Side-chain swaps in an antibody Fv against a Fic/DOC family protein

Target, a Fic/DOC family protein: MAPAIPEKTFEDILDFHVKFERIHPFQDGNGRVGRLIMFKECLKYNIVPFIIEDNLKMFYYRGLKEWDNEKGYLTDTCLTAQDKYKAYLDYFRITY

Starting Fv, with each chain numbered sequentially: VH: EVQLVESGGGLVQPGGSLRLSCATSGYDYEYSKIHWMRQAPGKGLEWVAGIRRGYGFASHNQRFMDRFTISVDKSTSTAYMQMNSLRAEDTAVYYCARRPGMGIGNAPDGIDVWGQGTLVTVSS VL: DIQMTQSPSSLSASVGDRVTITCRASQDLFQAVNWYQQKPGKAPKLLIYYADSLESGVPSRFSGSGSGTDYTLTISSLQPEDFATYYCQQGIFPLVTFGQGTKVEIK

Predicted complex (target, then binder):
């Protein structure tokens, strides 16, 4: 019998992402590697993934900066990006 | 054509509680956001709280977060706002309203569907 | 919290006038500004979203502009049905803030 995959919340995913970005701020040109890892973590834990597009980038950077003070900035920005991803899945009739 | 109908307003004494309901008719995306705004007589609009319909992530105006709590019942497409420890200054028309989320497109949406409002009067 | 300050708080104008209402935020809003019209006894109506995008069904005499902390709603030729109170609002963040409102009255 296979072991159960530990659950992670959306906040857990974001918390790890913020910590990753703090450790590697200059290694991958504006954090693209960190966001790819976050995308993969979403898939691993059955969370609909998302992509931070140009129109959300400045909100995303503010969210990273403010994480220790106000988690809502990054959380809402990433949920907004996820909403767009869900909209594409709905449009193409892909269940999730 | 999404429509929102508020209910649950009325007269209540200071210190009392009310639960406001915001029923949605028509199709709405599960990722849309439902907001409560209020407007005291002769005053401007004030945001109270918002919640993402499908995910249930809520945000509250800090002025009210100890006393007012927003929630959503996905199965009935109804959002709620529990208001406790009411004060005279909470007297207002309360509107529920919808932000449809980003949808398929690049621009963020505004709050495009509003209910007609429900009056809450807090007086002794 | 992000503060939104509208100017002016009220104005008097005649039919046909060009009306300009400004909204200043305490922080950069990155175009996440919406404008609403409200008539007495009625719910607000969305006019402009994302700073300059016209909501469906809103007359083309309404326009929005701005960037950073400064945003503007313009009515190019005021009509009788435009006498109302106007609100700006920041709205992509988890928190929502309205300006205090601008009442546009008949001169």
């Amino acid at each position: 019998m296979a072991p159960a995959i530990p659950e992670k919340t959306f906040e857990d995913i974001l918390d790890f992402h913020v910590k990753f970005e703090r450790i590697h701020p200059f290694q991958d040109g504006n954090g693209r590697v960190g966001r790819l890892i976050m995308f993969k973590e979403c898939l691993k834990y059955n969370i609909v993934p998302f992509i931070i597009e140009d129109n959300l980038k400045m909100f995303y950077y503010r969210g990273l900066k403010e994480w220790d003070n106000e988690k809502g900035y990054l959380t809402d920005t990433c949920l907004t990006a996820q909403d767009k991803y869900k909209a594409y899945l709905d449009y193409f009739r892909i269940t999730y | 054509e999404v429509q929102l109908v508020e209910s649950g307003g009325g007269l209540v004494q200071p210190g009392g509680s009310l639960r406001l309901s915001c029923a949605t008719s028509g199709y709405d995306y599960e990722y849309s956001k439902i907001h409560w705004m209020r407007q005291a007589p002769g005053k401007g609009l004030e945001w109270v709280a918002g919640i993402r319909r499908g995910y249930g992530f809520a945000s509250h105006n800090q002025r009210f977060m100890d006393r007012f709590t927003i929630s959503v019942d996905k199965s009935t497409s109804t959002a709620y706002m529990q208001m406790n420890s009411l004060r005279a200054e909470d007297t207002a028309v309360y509107y529920c309203a919808r932000r449809p989320g980003m949808g398929i497109g690049n621009a963020p949406d505004g709050i495009d569907v509003w209910g007609q409002g429900t009056l809450v009067t807090v007086s002794s | 919290d992000i503060q939104m300050t509208q100017s002016p708080s009220s104005l008097s104008a005649s039919v046909g006038d060009r009306v300009t209402i400004t909204c200043r935020a305490s922080q950069d809003l990155f175009q996440a500004v919406n404008w609403y019209q409200q008539k007495p006894g009625k719910a607000p109506k969305l006019l402009i979203y994302y700073a300059d995008s016209l909501e469906s069904g809103v007359p083309s005499r309404f326009s929005g502009s701005g960037s950073g902390t400064d945003y503007t709603l313009t009515i190019s030729s005021l009509q009788p049905e435009d006498f109302a109170t106007y609100y700006c609002q920041q709205g992509i963040f988890p928190l929502v803030t309205f300006g205090q409102g601008t009442k546009v009255e008949i001169k």

All structures and binding outcomes described here come from computation, not measurement.

The first step combines heavy-chain Tyr55Leu/Asn106Glu with light-chain Ile92Lys, and predicted affinity decreases. In the starting design, which serves as the reference, Tyr55 (CDR-H2) rests on target Leu79, Asn106 (CDR-H3) hydrogen-bonds to target Asn55 and Lys84, and Ile92 (CDR-L3) lies against target Phe59. The variant cannot be placed reliably, so its contacts are unknown.

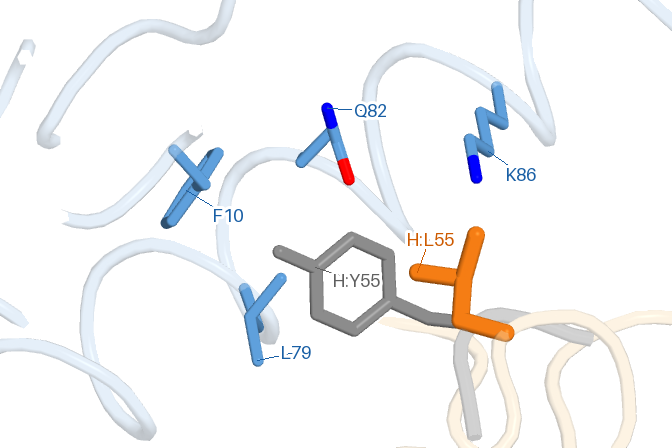
Heavy-chain Tyr55Leu overlaid on the reference pose near Leu79 and Gln82, with the old side chain gray, the new one orange and target residues blue. Dashes in these pictures mark polar contacts in a single prediction; the text goes by what most predictions agree on, which may be fewer bonds.

Heavy-chain Tyr55Ala/Ile104Thr with light-chain Phe93Ile ranks lower. In the reference, Ile104 (CDR-H3) meets target Ala87, Tyr88 and Tyr91, while Phe93 (CDR-L3) meets target Arg62 and Tyr73. Each swap trims nonpolar surface, which may matter, but no dependable pose emerges.

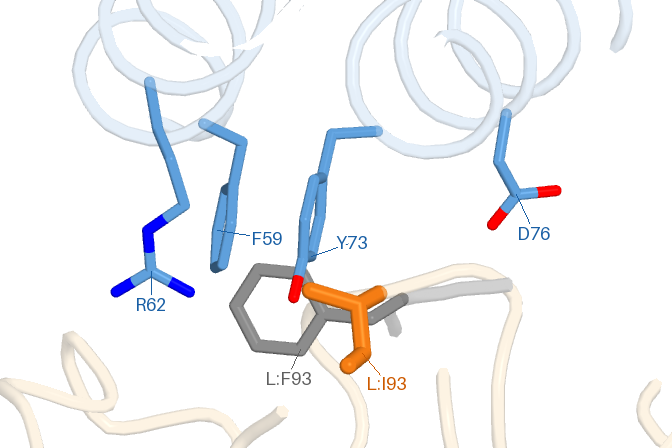
Light-chain Phe93Ile overlaid on the reference pose near target Arg62 and Tyr73.

With heavy-chain Tyr55Ser and light-chain Phe30Leu, predicted affinity increases greatly, and this design becomes the reference. Ser55 gives up the contact with target Leu79, while Leu30 (CDR-L1) keeps the phenylalanine's partners, target Met58, Phe59 and Arg62. Leucine suits that largely nonpolar patch, but the contacts do not explain the size of the gain.

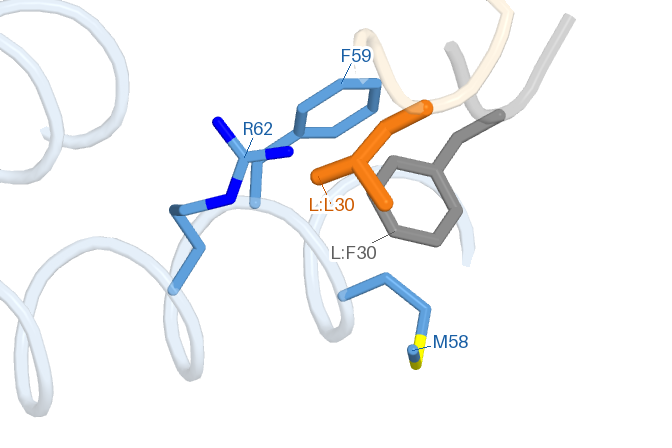
Light-chain Phe30Leu beside target Met58, Phe59 and Arg62.

Heavy-chain Tyr31Arg/Phe57Val with light-chain Pro94Gly is computed to be unfavorable. Tyr31 (CDR-H1) lies against target Asp83 and Lys86 and hydrogen-bonds to target Asp90 and Tyr96, whereas arginine keeps only Asp83. Val57 (CDR-H2) retains target Leu79 but loses Thr75. Gly94 (CDR-L3) trades packing against target Gly72 and Asp76 for a backbone hydrogen bond to Asp76. The lost ring contacts plausibly outweigh that bond.

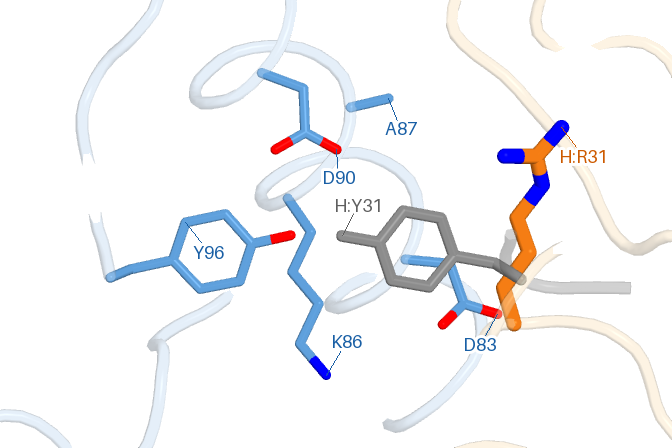
Heavy-chain Tyr31Arg among target Asp83, Lys86, Asp90 and Tyr96.

Predicted affinity is much lower for heavy-chain Arg52Pro/Phe57Tyr with light-chain Phe93Tyr, and the binding mode is uncertain. In the reference, Arg52 (CDR-H2) forms salt bridges with target Asp76 and Asp83, hydrogen-bonds to Thr80 and the Asp76 backbone, and leans on Leu79. Proline cannot supply this polar network, a likely cost, though the added hydroxyls could also contribute.

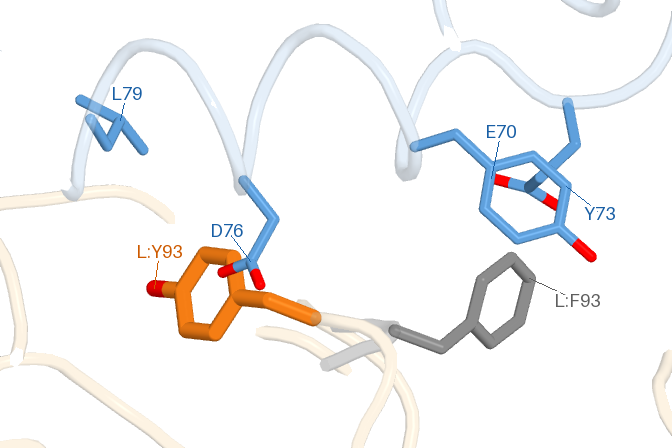
Light-chain Phe93Tyr overlaid on the reference pose near target Tyr73 and Asp76.

Pairing heavy-chain Ala107His with light-chain Leu29Met decreases predicted affinity. Ala107 (CDR-H3) has no consistent target partner, and histidine only grazes target Asn55. At position 29 (CDR-L1), a faint contact moves from target Arg62 to Phe59. Heavy-chain Glu30 even gains a hydrogen bond to target Tyr96, so the contacts leave the decline unexplained.

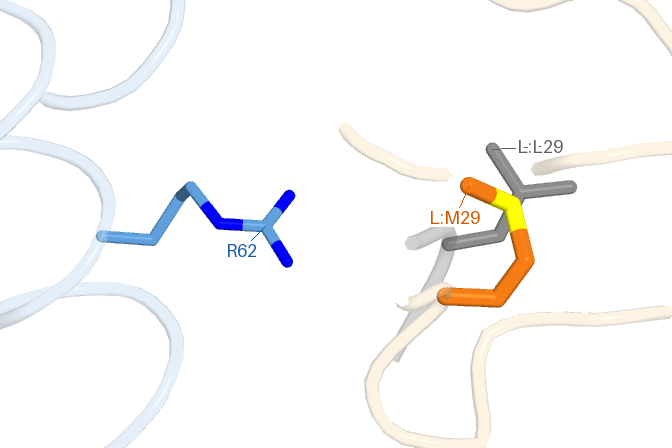
Light-chain Leu29Met near target Arg62.

The step to heavy-chain Tyr31Trp/Pro108Trp and light-chain Asp28Trp is computed to be strongly unfavorable. Trp31 touches target Asp83 and Ala87 but lacks the tyrosine's hydrogen bonds. Trp108 (CDR-H3) meets target Phe59 just as proline does, and Trp28 (CDR-L1) loses a backbone hydrogen bond to target Arg62. The added bulk appears to offer little in return.

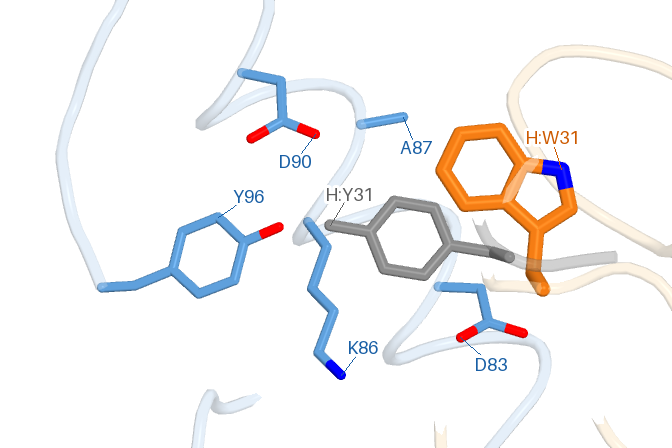
Heavy-chain Tyr31Trp near target Asp83, Ala87, Asp90 and Tyr96.

Heavy-chain Tyr31Asn/Lys33Trp with light-chain Tyr50His ranks lower. Asn31 bonds to target Asp83 but does not reach Asp90 or Tyr96, and His50 (CDR-L2) loses contact with target Phe59. Both Lys33 (CDR-H1) and heavy-chain Arg52 give up salt bridges to target Asp76. Heavy-chain Arg99 gains one, apparently too little compensation.

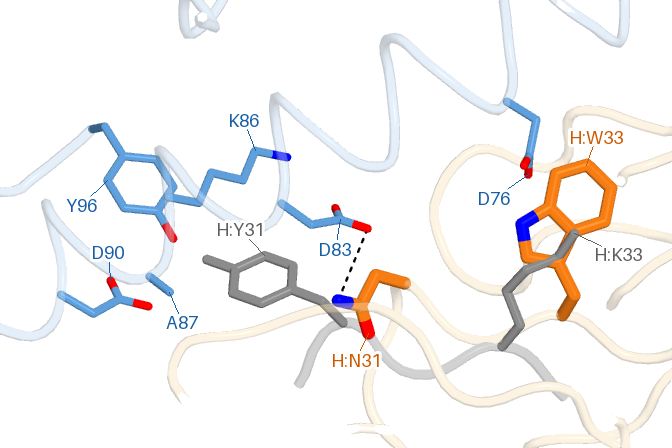
Heavy-chain Tyr31Asn/Lys33Trp near target Asp76, Asp83 and Asp90.

For heavy-chain Arg52Leu/Phe57Met, predicted affinity decreases sharply. Both new side chains keep only target Leu79, and the Fv shifts on the target. Backbone hydrogen bonds appear elsewhere, but the result suggests that nonpolar contact is a poor substitute for the arginine's pairing with target Asp76 and Asp83.

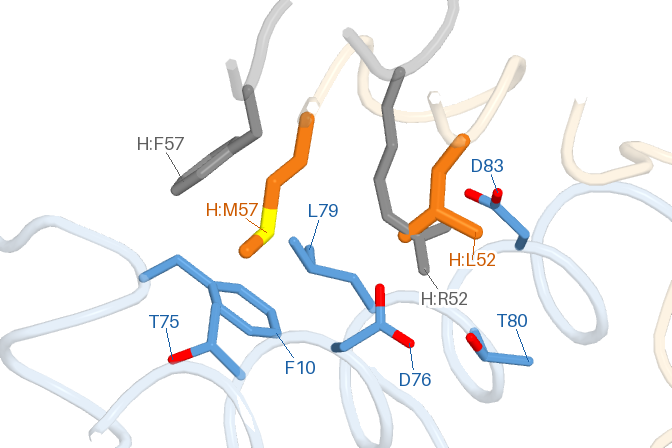
Heavy-chain Arg52Leu/Phe57Met near target Thr75, Asp76, Leu79 and Asp83.

Heavy-chain Gly101Ser/Ala107Pro with light-chain Pro94Ser is computed to be favorable and becomes the reference. Neither CDR-H3 position engages the target consistently, before or after. Ser94 stays against target Gly72, adds Tyr73, and hydrogen-bonds to target Glu70 and, through backbone, Asp76. Light-chain Phe93 gains target Leu56, while light-chain Asp28 loses its bond to target Arg62. The serine's new bonds may drive the gain, although changes in CDR-H3 shape could share in it.

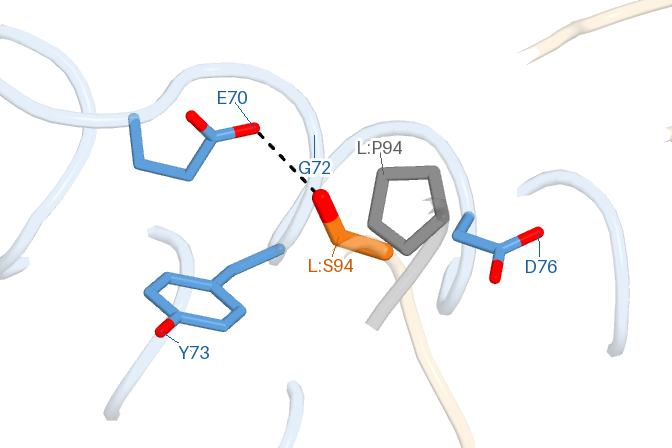
Light-chain Pro94Ser beside target Glu70, Gly72, Tyr73 and Asp76.

Heavy-chain Glu30His/Arg52Glu/Ile104Tyr ranks far lower and yields no trustworthy pose. In the reference, Glu30 (CDR-H1) has no regular partner and Ile104 touches target Tyr88. The charge reversal at position 52 is the likeliest problem, since it would put a carboxylate near target Asp76 and Asp83.

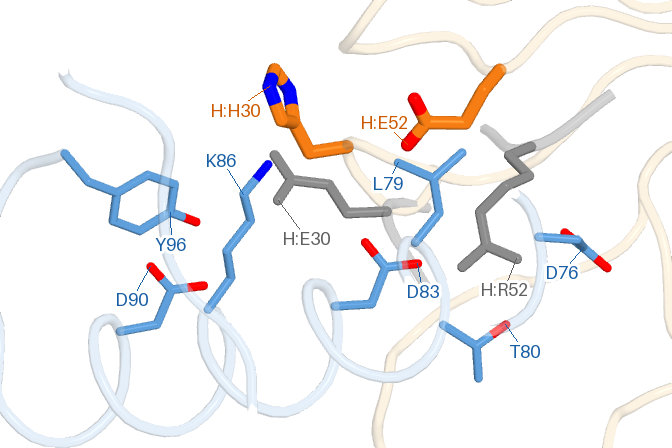
Heavy-chain Glu30His/Arg52Glu near target Asp76, Asp83 and Tyr96.

Predicted affinity is lower with heavy-chain Phe57Trp and light-chain Leu30Phe/Ser94Trp. Trp57 adds target Asp76 to its existing contacts, and Phe30 meets the same residues as leucine. Trp94 lies against target Glu70 but loses the serine's hydrogen bond to it. Larger rings thus bring no net benefit here, perhaps partly because of that lost bond.

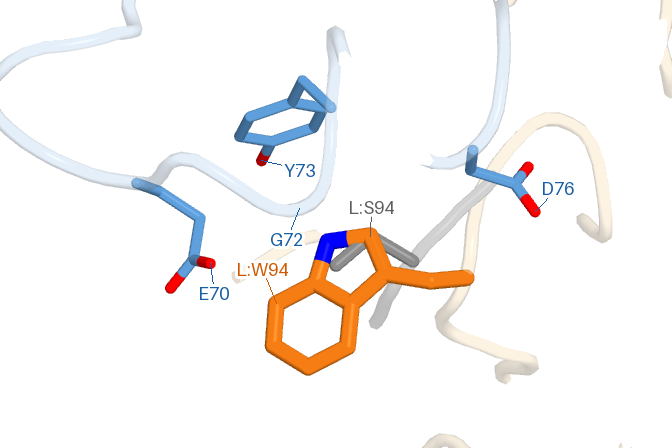
Light-chain Ser94Trp beside target Glu70, Gly72, Tyr73 and Asp76.

Heavy-chain Phe57Arg/Ile104Pro with light-chain Phe93Ser causes a large decrease in predicted affinity. In the reference, Phe57 covers target Gly72, Thr75 and Leu79, and Phe93 sits among target Leu56, Phe59, Asp76, Thr77 and Thr80. Polar replacements probably suit these sites poorly, but the variant's placement is too uncertain to confirm this.

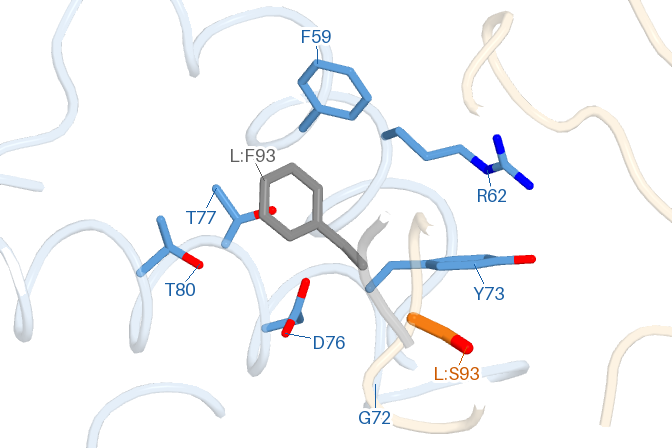
Light-chain Phe93Ser near target Phe59, Asp76, Thr77 and Thr80.

The combination of heavy-chain Phe57Tyr/Gly105Asp and light-chain Phe93Ser ranks much lower. Ser93 touches only target Tyr73, vacating the phenylalanine's site, and light-chain Ser94 loses its bond to target Glu70. Tyr57 loses target Gly72, while position 105 (CDR-H3) remains unengaged. The missing ring at position 93 is a plausible main cause.

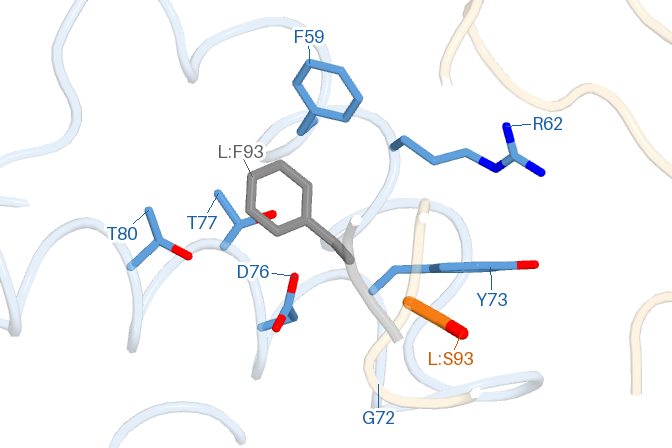
Light-chain Phe93Ser near target Phe59, Tyr73 and Thr77.

Heavy-chain Phe57Ile/Asn106Arg with light-chain Leu30Pro is computed to be highly unfavorable. Asn106 only brushes target Asn55 in the reference, whereas Phe57 and Leu30 both make nonpolar contacts. Proline could distort CDR-L1 and uncover target Met58 and Phe59, but without a reliable pose this is conjecture.

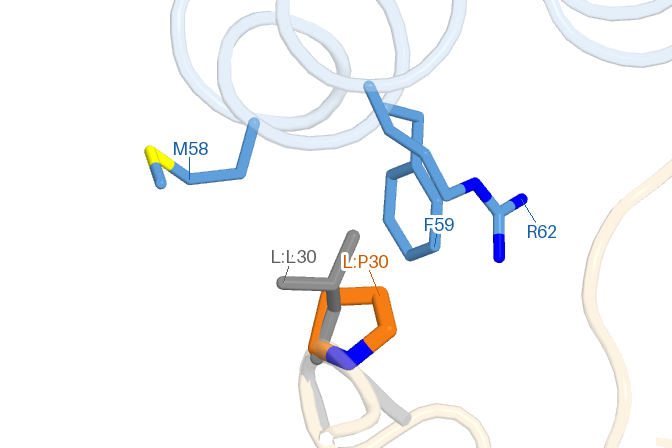
Light-chain Leu30Pro overlaid on the reference pose near target Met58, Phe59 and Arg62.

Predicted affinity decreases steeply for heavy-chain Arg52Lys/Ile104Ser with light-chain Phe93Lys, and the complex is poorly defined. Lys52 preserves the charge but lacks the branched group with which arginine spans target Asp76, Thr80 and Asp83. Lys93 would bring a charge toward target Leu56 and Phe59, and Ser104 offers target Tyr88 less nonpolar surface. Any of these could contribute.

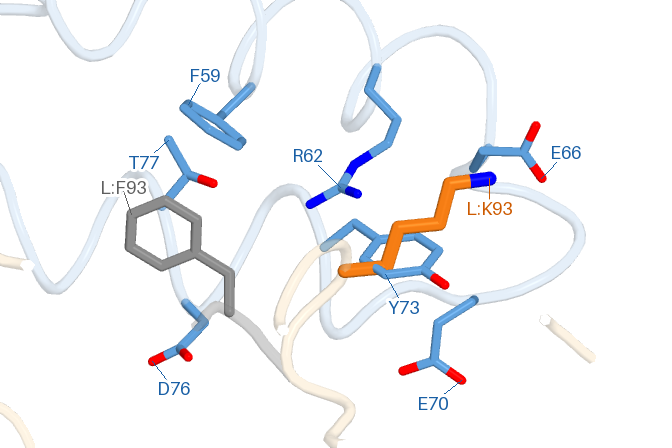
Light-chain Phe93Lys overlaid on the reference pose near target Phe59, Asp76 and Thr77.

With heavy-chain Met102Phe/Asp109Thr and light-chain Ile92Phe, predicted affinity increases, and the swaps are kept. Met102 (CDR-H3) touches target Leu56 and Thr80, whereas phenylalanine lies along the helix at target Asp83, Lys84 and Ala87. Heavy-chain Ser101 gains a hydrogen bond to Asp83, and heavy-chain Ile104 leaves target Tyr88. Position 109 (CDR-H3) stays unengaged, and Phe92 only skims target Phe59 and Asp76. A better-seated CDR-H3 may account for the gain.

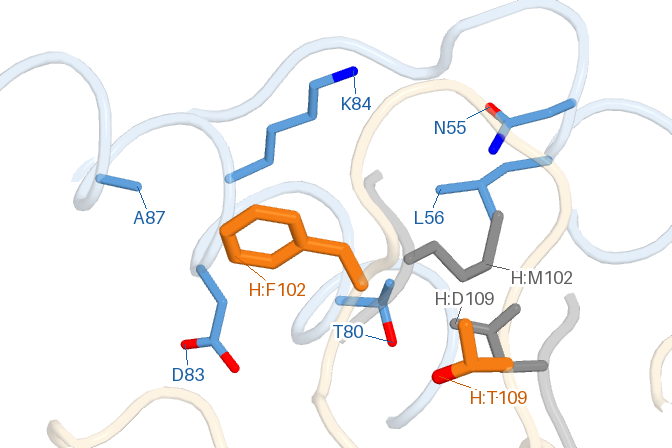
Heavy-chain Met102Phe/Asp109Thr near target Leu56, Asp83, Lys84 and Ala87.

This design is the best overall, with a confidently modelled interface and much higher predicted affinity than the start. It carries heavy-chain Tyr55Ser/Gly101Ser/Met102Phe/Ala107Pro/Asp109Thr and light-chain Phe30Leu/Ile92Phe/Pro94Ser.

Final Fv: VH: EVQLVESGGGLVQPGGSLRLSCATSGYDYEYSKIHWMRQAPGKGLEWVAGIRRGSGFASHNQRFMDRFTISVDKSTSTAYMQMNSLRAEDTAVYYCARRPSFGIGNPPTGIDVWGQGTLVTVSS VL: DIQMTQSPSSLSASVGDRVTITCRASQDLLQAVNWYQQKPGKAPKLLIYYADSLESGVPSRFSGSGSGTDYTLTISSLQPEDFATYYCQQGFFSLVTFGQGTKVEIK

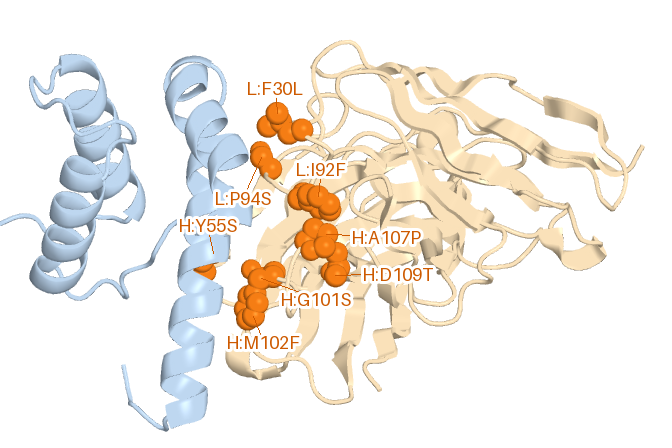
The whole final complex, with the target pale blue, the Fv pale orange and side chains that differ from the start as orange spheres.

Because every step combines swaps, individual preferences remain inferences. The predictions favor positive charge facing target Asp76 and Asp83, supplied by heavy-chain Arg52 and supported at Asp76 by heavy-chain Lys33. Around this center they favor phenylalanine at heavy-chain 57 over target Leu79, at heavy-chain 102 along target Lys84 and Ala87, and at light-chain 93 against target Leu56 and Phe59. Heavy-chain Tyr31 combines packing with a hydrogen bond to target Asp90. Smaller side chains do well nearby: leucine at light-chain 30 against target Met58 and Phe59, serine at heavy-chain 55, and hydrogen-bonding serines at light-chain 94 and heavy-chain 101.

The predictions argue against replacing heavy-chain Arg52, since every design that does so ranks far lower, even with lysine. They also disfavor every tested design that replaces heavy-chain Tyr31, Phe57 or Ile104 or light-chain Phe93, and every one that adds tryptophan bulk to the interface.